# Shaping a minibinder against Mucilaginibacter phosphoribosylpyrophosphate synthetase

A histidine sits where the two characters of this site meet, with a largely hydrophobic helix face on one side and a pair of aspartates on the other. The target is phosphoribosylpyrophosphate synthetase from Mucilaginibacter, and the binder is an 83-residue helical miniprotein.

Target sequence: MNISSKHHRKLNSAITRRVIELHSKGYDQDFMMQTNRLLCIQNNEDFAASAVQIRVVDQGYDHVDGCFKYIHTIDTFNGQKGVLIADGIFTNAVIH

Starting binder: MILDDEEVEALRKIVEKFAGKVGLSAYKAVYNPVEDGDIKPEAVLNFLRSRAEKFGGDEAKFYEEMKKAIEEIEKKREAEANQ

Predicted complex (target, then binder):
């Protein structure tokens, strides 16, 4: 009989590859969406949605969480660059 | 690099220890195991080291713990390959 019961997990190369690539392009901060605001995790600085440009640039399946993640670039008005990884798609039109 | 459930859990515990203290991309780069040879452990570690150097503090501690855990996994793989 065919036995393929050994469980193992592979790294999600789409998410990992894209995050490392964006980091090399200067997107080295992380943002979280908090009630129409974006919080930079590294320095606890927050931004109103109107103060940033949000662009969804990729997606990848997260095998640990069992869902797709959407990778966004965040460019702030004061020149900070980072990523937002979320279960949904955010754009400037969506954040109102 | 292919991780078994115990290895994923070990990395997850480090991620949880630093939850809210380091950025989510650092979690996802490590916490979501990469497929085959397109992404090597060295690329992940270099990414984490760059963040450690820029941000210091918890990012640096996270890098050191992740480096140690990943190196232990690599030693296990080398021992298995030499058997």
């Amino acid at each position: 009989m065919n036995i393929s019961s050994k469980h193992h997990r592979k790294l999600n190369s789409a998410i990992t590859r894209r995050v490392i690539e964006l980091h090399s392009k200067g997107y080295d901060q992380d943002f979280m969406m908090q009630t129409n605001r974006l919080l930079c995790i590294q320095n606890n600085e927050d931004f109103a949605a109107s103060a940033v440009q949000i662009r969804v640039v990729d997606q990848g399946y997260d095998h640990v969480d069992g869902c797709f993640k959407y990778i966004h670039t965040i460019d702030t008005f004061n020149g900070q660059k980072g990523v937002l990884i979320a279960d949904g798609i955010f754009t400037n039109a969506v954040i109102h | 690099m292919i991780l078994d459930d115990e290895e994923v859990e070990a990395l997850r515990k480090i991620v949880e220890k630093f939850a809210g203290k380091v950025g989510l991309s650092a979690y996802k780069a490590v916490y979501n195991p990469v497929e085959d040879g397109d992404i090597k452990p060295e690329a992940v570690l270099n990414f984490l080291r760059s963040r450690a150097e820029k941000f210091g503090g918890d990012e640096a501690k996270f890098y050191e713990e992740m480096k140690k855990a990943i190196e232990e996994i690599e030693k296990k793989r080398e021992a298995e390959a030499n058997q």

All structures and outcomes here come from computation, and none has been measured experimentally.

At the start, the binder's helix 2 hydrogen-bonds to target Asp30 through Leu24 and Ser25, while its Lys28 pairs with target Asp62 and Asp65. From helix 3, Phe47 rests against target Val19, Ile20 and His23, and Arg51 and Lys54 form salt bridges to target Asp30 and Asp28, respectively. Each design is made from the best so far, which I call the template.

## Gly23Asp and Ile39Tyr

Once Gly23Asp and Ile39Tyr are in the sequence, predicted affinity is much lower. In the template's loops, Gly23 grazes target Asp30, and Ile39 lies against target Ser13, Thr16 and Arg17. The variant cannot be placed reliably, so charge repulsion at the first position and crowding at the second are only guesses.

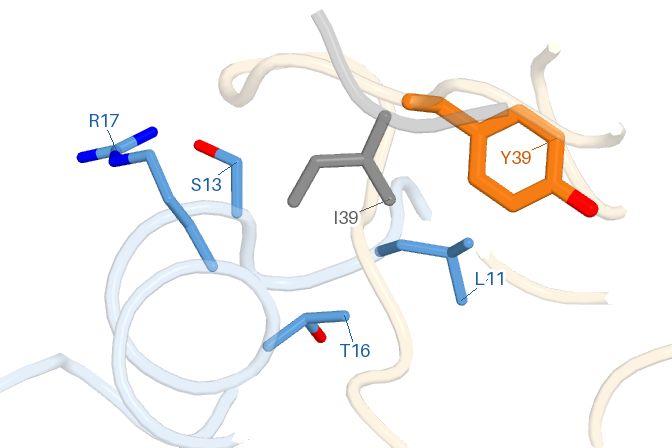
Ile39Tyr laid onto the earlier pose, with the old side chain gray, the new one orange, and target Leu11, Ser13, Thr16 and Arg17 blue. Here and below, any dashes link polar atoms that lie close in one sampled model; only those that persist from model to model count as bonds in the text.

## Ser25Trp and Lys28Phe

With Ser25Trp and Lys28Phe, the binder's modelled hold on the target loosens. Trp25 still touches target Val19 but gives up the serine's hydrogen bonds to Asp30. Phe28 cannot replace the lysine's salt bridges, so helix 2 probably suffers from losing polar contacts at two acidic patches.

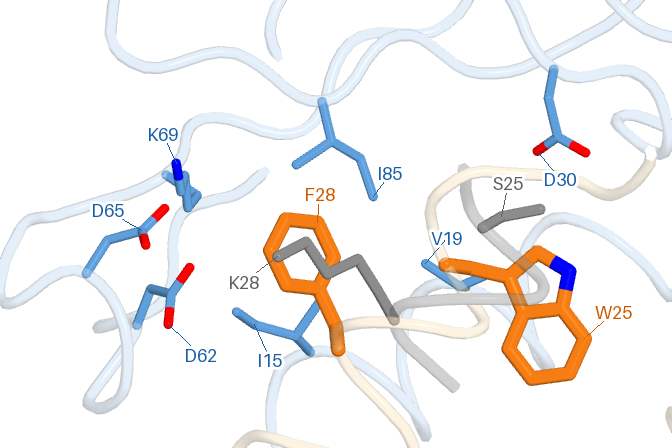
Lys28Phe and Ser25Trp with target Val19, Asp30, Asp62 and Asp65.

## Asp36Glu, Lys40Glu and Phe47Met

The variant carrying Asp36Glu, Lys40Glu and Phe47Met is predicted to bind much more strongly. Met47 keeps target Ile20 and His23, and the pose shifts, bringing binder Ala29 onto target Ile20 and binder Pro33 onto target Thr16. Neither new glutamate makes much contact. The flexible methionine may let helix 2 settle closer, though its effect is not isolated. All three mutations enter the template.

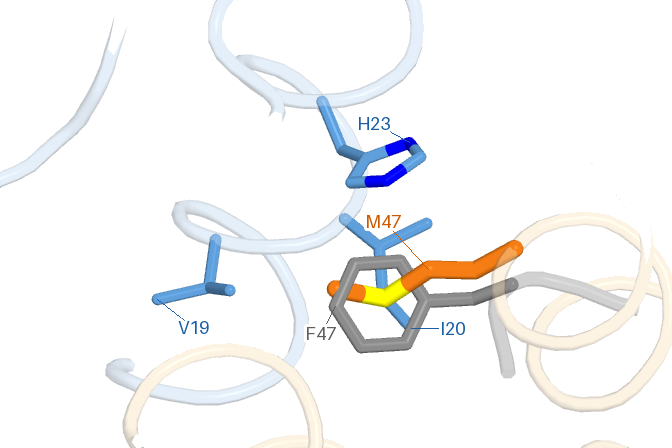
Phe47Met beside target Val19, Ile20 and His23.

## Ser50Thr, Arg51Tyr and Phe55Val

Combining Ser50Thr, Arg51Tyr and Phe55Val in helix 3 gives a far weaker predicted binder than the template. Before the change, Arg51 engages target His23, Asp28 and Asp30, Phe55 covers target Asp28, Gln29 and Gln42, and Ser50 is marginal. No dependable pose emerges afterward, plausibly because the positive charge and the neighbouring packing disappear together.

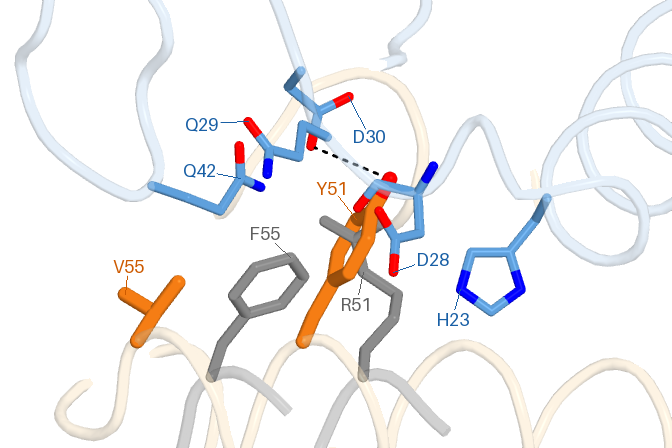
Arg51Tyr and Phe55Val with target His23, Asp28, Gln29, Asp30 and Gln42.

## Asn32Arg and Asp38Leu

Once Asn32Arg and Asp38Leu are introduced, computed affinity drops sharply. Arg32 replaces a hydrogen bond to target Asp62 with salt bridges to Asp62 and Asp65, and loop residue Leu38 reaches target Arg9. However, the new arginine approaches target Lys69, and binder Lys28 loses its own bridge to Asp62. I suspect the added charge competes for partners already taken.

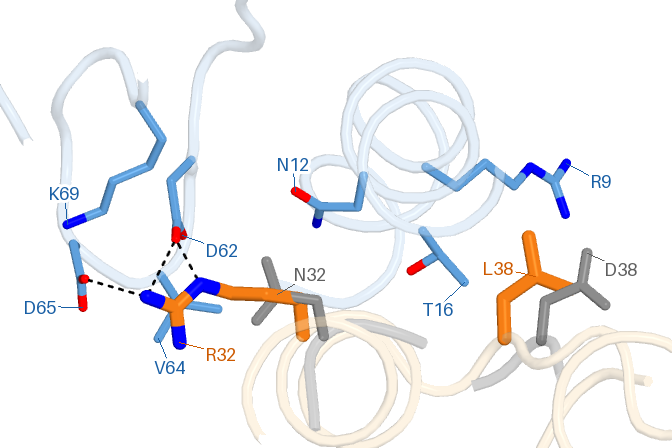
Asn32Arg and Asp38Leu with target Arg9, Asp62, Asp65 and Lys69.

## Leu24Phe, Ser25Tyr and Met47Ser

With Leu24Phe, Ser25Tyr and Met47Ser, the predicted hold loosens greatly, and the binder's placement becomes uncertain. Two aromatic rings may not fit where the template hydrogen-bonds to target Asp30. Serine is also likely too short to replace the methionine against target Ile20 and His23.

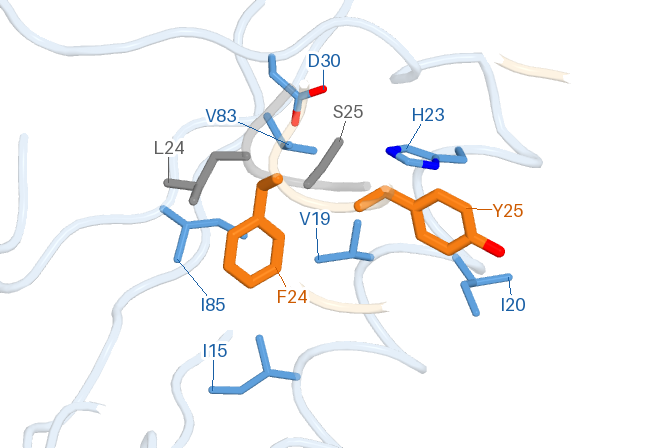
Ser25Tyr and Leu24Phe with target Val19, His23, Asp30 and Ile85.

## Asn32Tyr and Lys54Glu

The Asn32Tyr and Lys54Glu variant is expected to bind less strongly. Tyr32 retains a hydrogen bond to target Asp62 and reaches Asn12 and Ile15, but binder Lys28 loses its bridge to target Asp65. On helix 3, Glu54 turns the salt bridge with target Asp28 into a meeting of like charges, a likely cost.

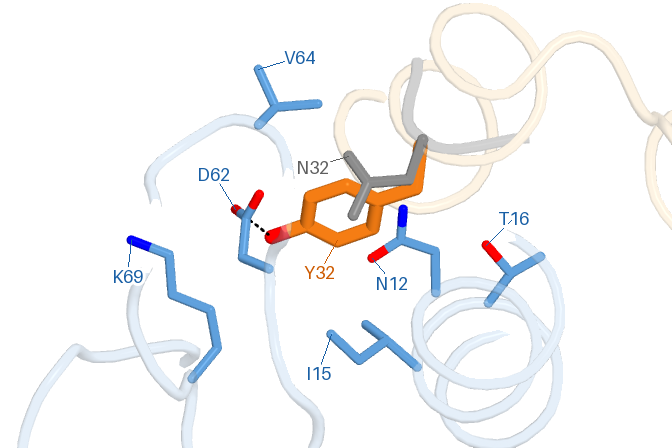
Asn32Tyr among target Asn12, Ile15, Asp62 and Val64.

## Glu36Leu and Met47Glu

The design with Glu36Leu and Met47Glu is modelled as a much weaker binder than the template. Leu36 loses a faint contact with target Asn12 and Ser13. Glu47 hydrogen-bonds to target His23 but puts a carboxylate against hydrophobic Ile20, which is probably unfavorable. The pose shifts, and binder Ala29 leaves that isoleucine.

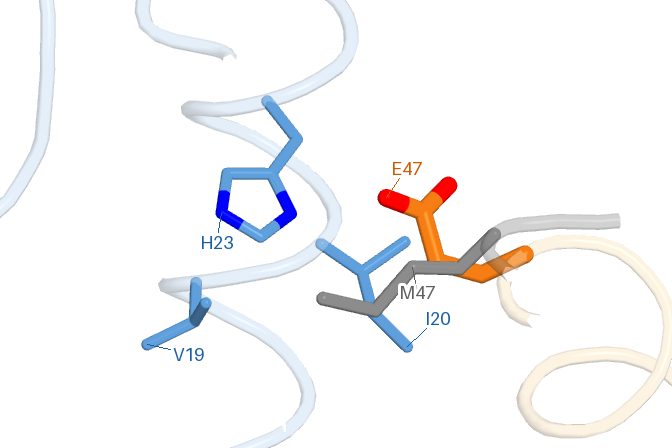
Met47Glu beside target Val19, Ile20 and His23.

## Ser25Asp and Met47Trp

Once Ser25Asp and Met47Trp are present, expected affinity is far lower. Trp47 keeps both of the methionine's partners and hydrogen-bonds to target His23. Yet the binder moves, and its residues 24 and 25 lose their hydrogen bonds to target Asp30. Repulsion between the aspartates or the bulk of the indole could drive that shift.

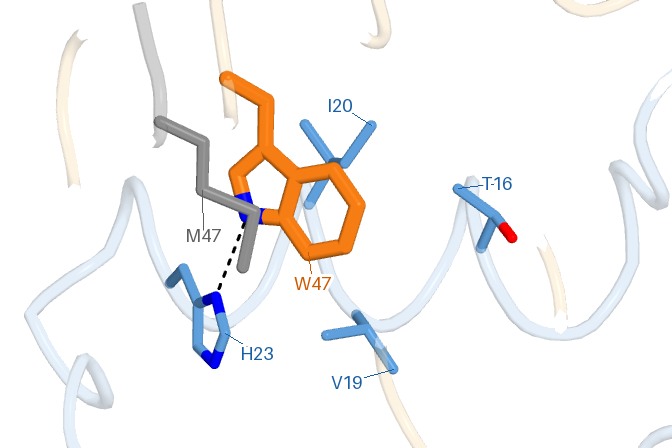
Met47Trp with target Thr16, Val19, Ile20 and His23.

## Ile2Gln and Glu59Lys

With Ile2Gln and Glu59Lys, the computed hold on the target loosens. Binder position 2 makes no lasting contact in either form, and position 59, on helix 4, only brushes target Gln42. The contacts do not explain this loss.

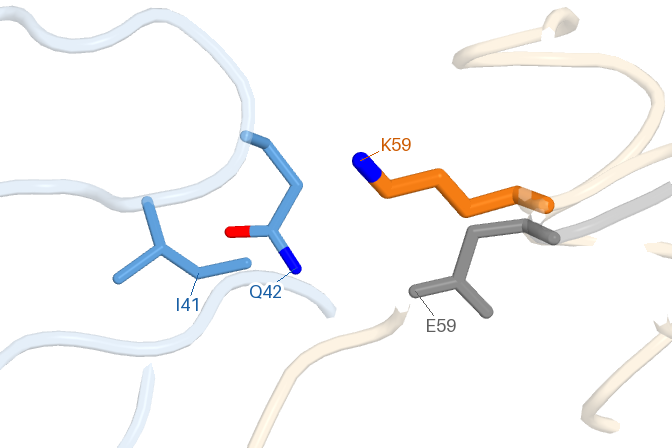
Glu59Lys near target Ile41 and Gln42.

## Lys28Ala and Tyr31Leu

The Lys28Ala and Tyr31Leu variant is predicted to bind far less strongly. Alanine forfeits the salt bridges to target Asp62 and Asp65, and leucine loses the tyrosine's contact with target Val64. The pose shifts, presumably because helix 2 has lost two attachments to the same stretch of target.

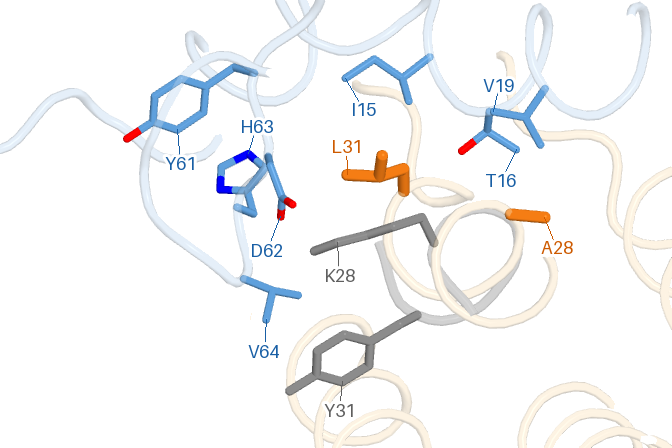
Lys28Ala and Tyr31Leu with target Thr16, Asp62, His63 and Val64.

## Ile2Trp, Leu24Lys and Arg51Asn

Together, Ile2Trp, Leu24Lys and Arg51Asn make a weaker predicted binder than the template. Trp2 stays off the interface, while Lys24 trades a hydrogen bond to target Asp30 for one to the target's Ile85 backbone. Asn51 keeps target His23 but reaches neither Asp28 nor Asp30. Reduced engagement of those aspartates may account for the decline.

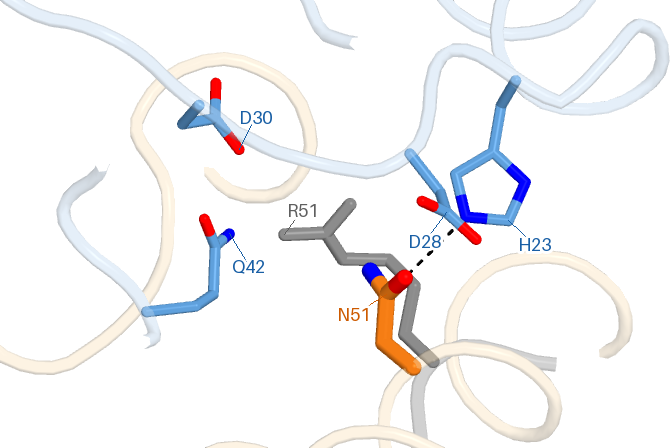
Arg51Asn with target His23, Asp28, Asp30 and Gln42.

## Met47Val and Lys54Met

Once Met47Val and Lys54Met are in helix 3, modelled affinity falls steeply, and no trustworthy pose remains. Judging from the template, the short, branched valine may fail to span target Ile20 and His23. Neutral Met54 also cannot form the salt bridge to target Asp28.

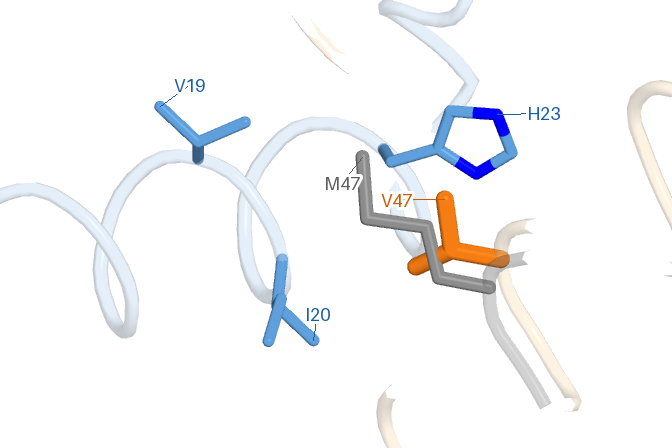
Met47Val beside target Val19, Ile20 and His23.

## Leu24Ser and Asn32Leu

With Leu24Ser and Asn32Leu, the predicted hold tightens. Ser24 gives up packing against target Ile85 and offers its hydroxyl to target Asp30. Leu32 exchanges a hydrogen bond for broader packing across target Ile15, Asp62 and Val64, while binder Ala29 settles onto target Thr16. Either mutation could be responsible, and both join the template.

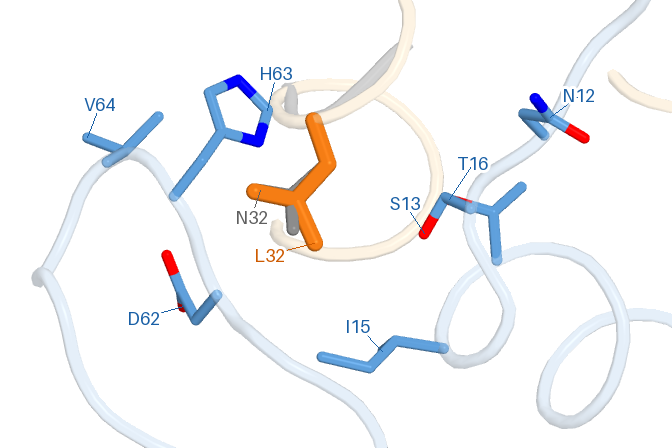
Asn32Leu among target Ile15, Thr16, Asp62 and Val64.

## Ser24Lys and Arg51His

The Ser24Lys and Arg51His variant is computed to bind much less strongly. Lys24 touches target Ile85 and bonds to Asp30 through its own backbone. His51 preserves contacts with target His23 and Asp28 but lacks the salt bridge to Asp30. As with asparagine here, the missing charge may matter, although both designs also carry Lys24.

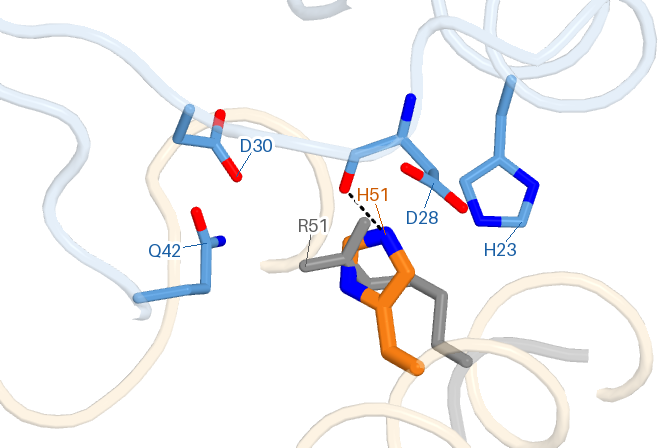
Arg51His with target His23, Asp28, Asp30 and Gln42.

## Lys28Met and Leu32Glu

The design with Lys28Met and Leu32Glu is expected to be a weaker binder than the template. Met28 finds target Ile15 and Ile85 but loses both salt bridges. Glu32 leaves the leucine's partners for target Ser13 and Thr16, perhaps avoiding the acidic patch. The new contacts apparently do not repay those lost.

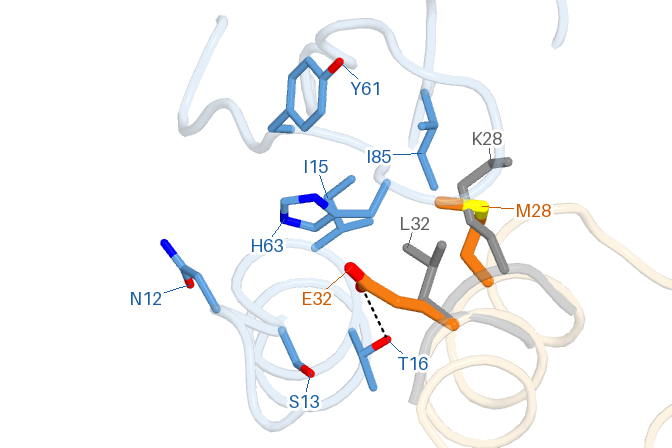
Leu32Glu and Lys28Met with target Ser13, Ile15, Thr16 and Ile85.

## Ser25Met, Asp38Trp and Met47Trp

Once Ser25Met, Asp38Trp and Met47Trp are added, predicted affinity is much lower. Met25 packs widely but lacks the hydroxyl that bonds to target His23 and Asp30. Position 38 moves from target Arg9 to Leu11 and Asn12, and Trp47 loses target Ile20. Extra bulk seems a poor substitute for the original fit.

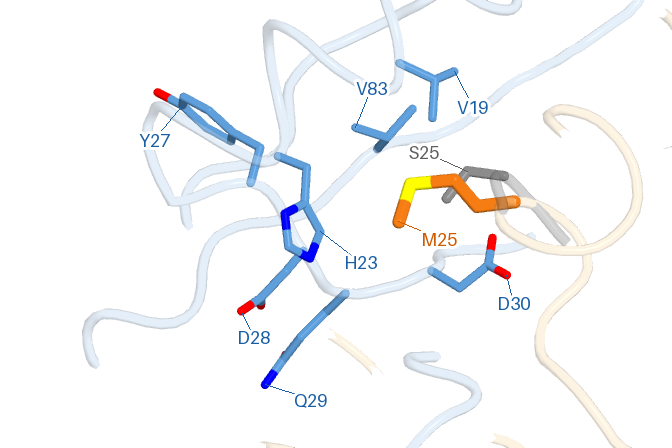
Ser25Met among target Val19, His23, Asp28, Asp30 and Val83.

## Leu32Asn and Pro33Ala

With Leu32Asn and Pro33Ala, the modelled hold tightens. The restored Asn32 hydrogen-bonds to target Asp62 and now also to the His63 backbone. Ala33 keeps the contact with target Thr16 and adds a backbone hydrogen bond, while binder Tyr27 and Tyr31 gain target Val64 and His63, respectively. Replacing proline frees an amide and may relax helix 2, which could explain why asparagine suits this setting. Both mutations are kept.

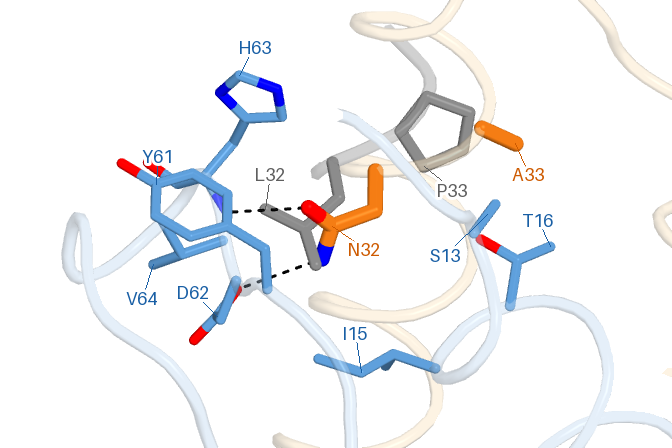
Leu32Asn and Pro33Ala with target Thr16, Asp62, His63 and Val64.

## What this target wants from a binder

That last design is the best overall and is predicted to bind far more strongly than the start. It carries Leu24Ser, Pro33Ala, Asp36Glu, Lys40Glu and Phe47Met.

Final binder: MILDDEEVEALRKIVEKFAGKVGSSAYKAVYNAVEEGDIEPEAVLNMLRSRAEKFGGDEAKFYEEMKKAIEEIEKKREAEANQ

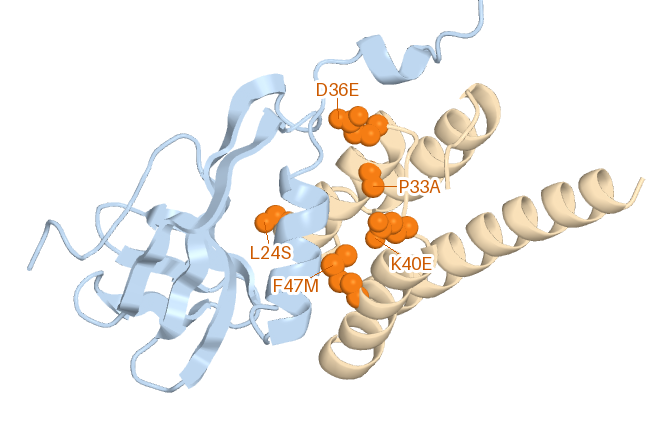
The whole final complex, with the target pale blue, the binder pale orange and side chains that differ from the start as orange spheres.

The predictions favor positive charges placed precisely against the target's aspartates: binder Lys28 for Asp62 and Asp65, binder Arg51 for Asp30, and binder Lys54 for Asp28. They also favor a small hydrogen-bonding residue, Ser25, beside target Asp30, and a flexible hydrophobic one, Met47, across target Ile20 and His23. Along helix 2, Tyr27, Tyr31 and Asn32 cover the target from Asp62 to Val64, while alanines at 29 and 33 allow a close approach to target Thr16. Leucine at 32 is also accommodated alongside Ser24.

Because the mutations always come in groups, each preference is an inference. With that caution, the predictions argue against bulky or acidic residues at binder position 25, charged ones at 32, and short, acidic or aromatic ones at 47. They also disfavor every design that removes the positive charge from position 28, 51 or 54.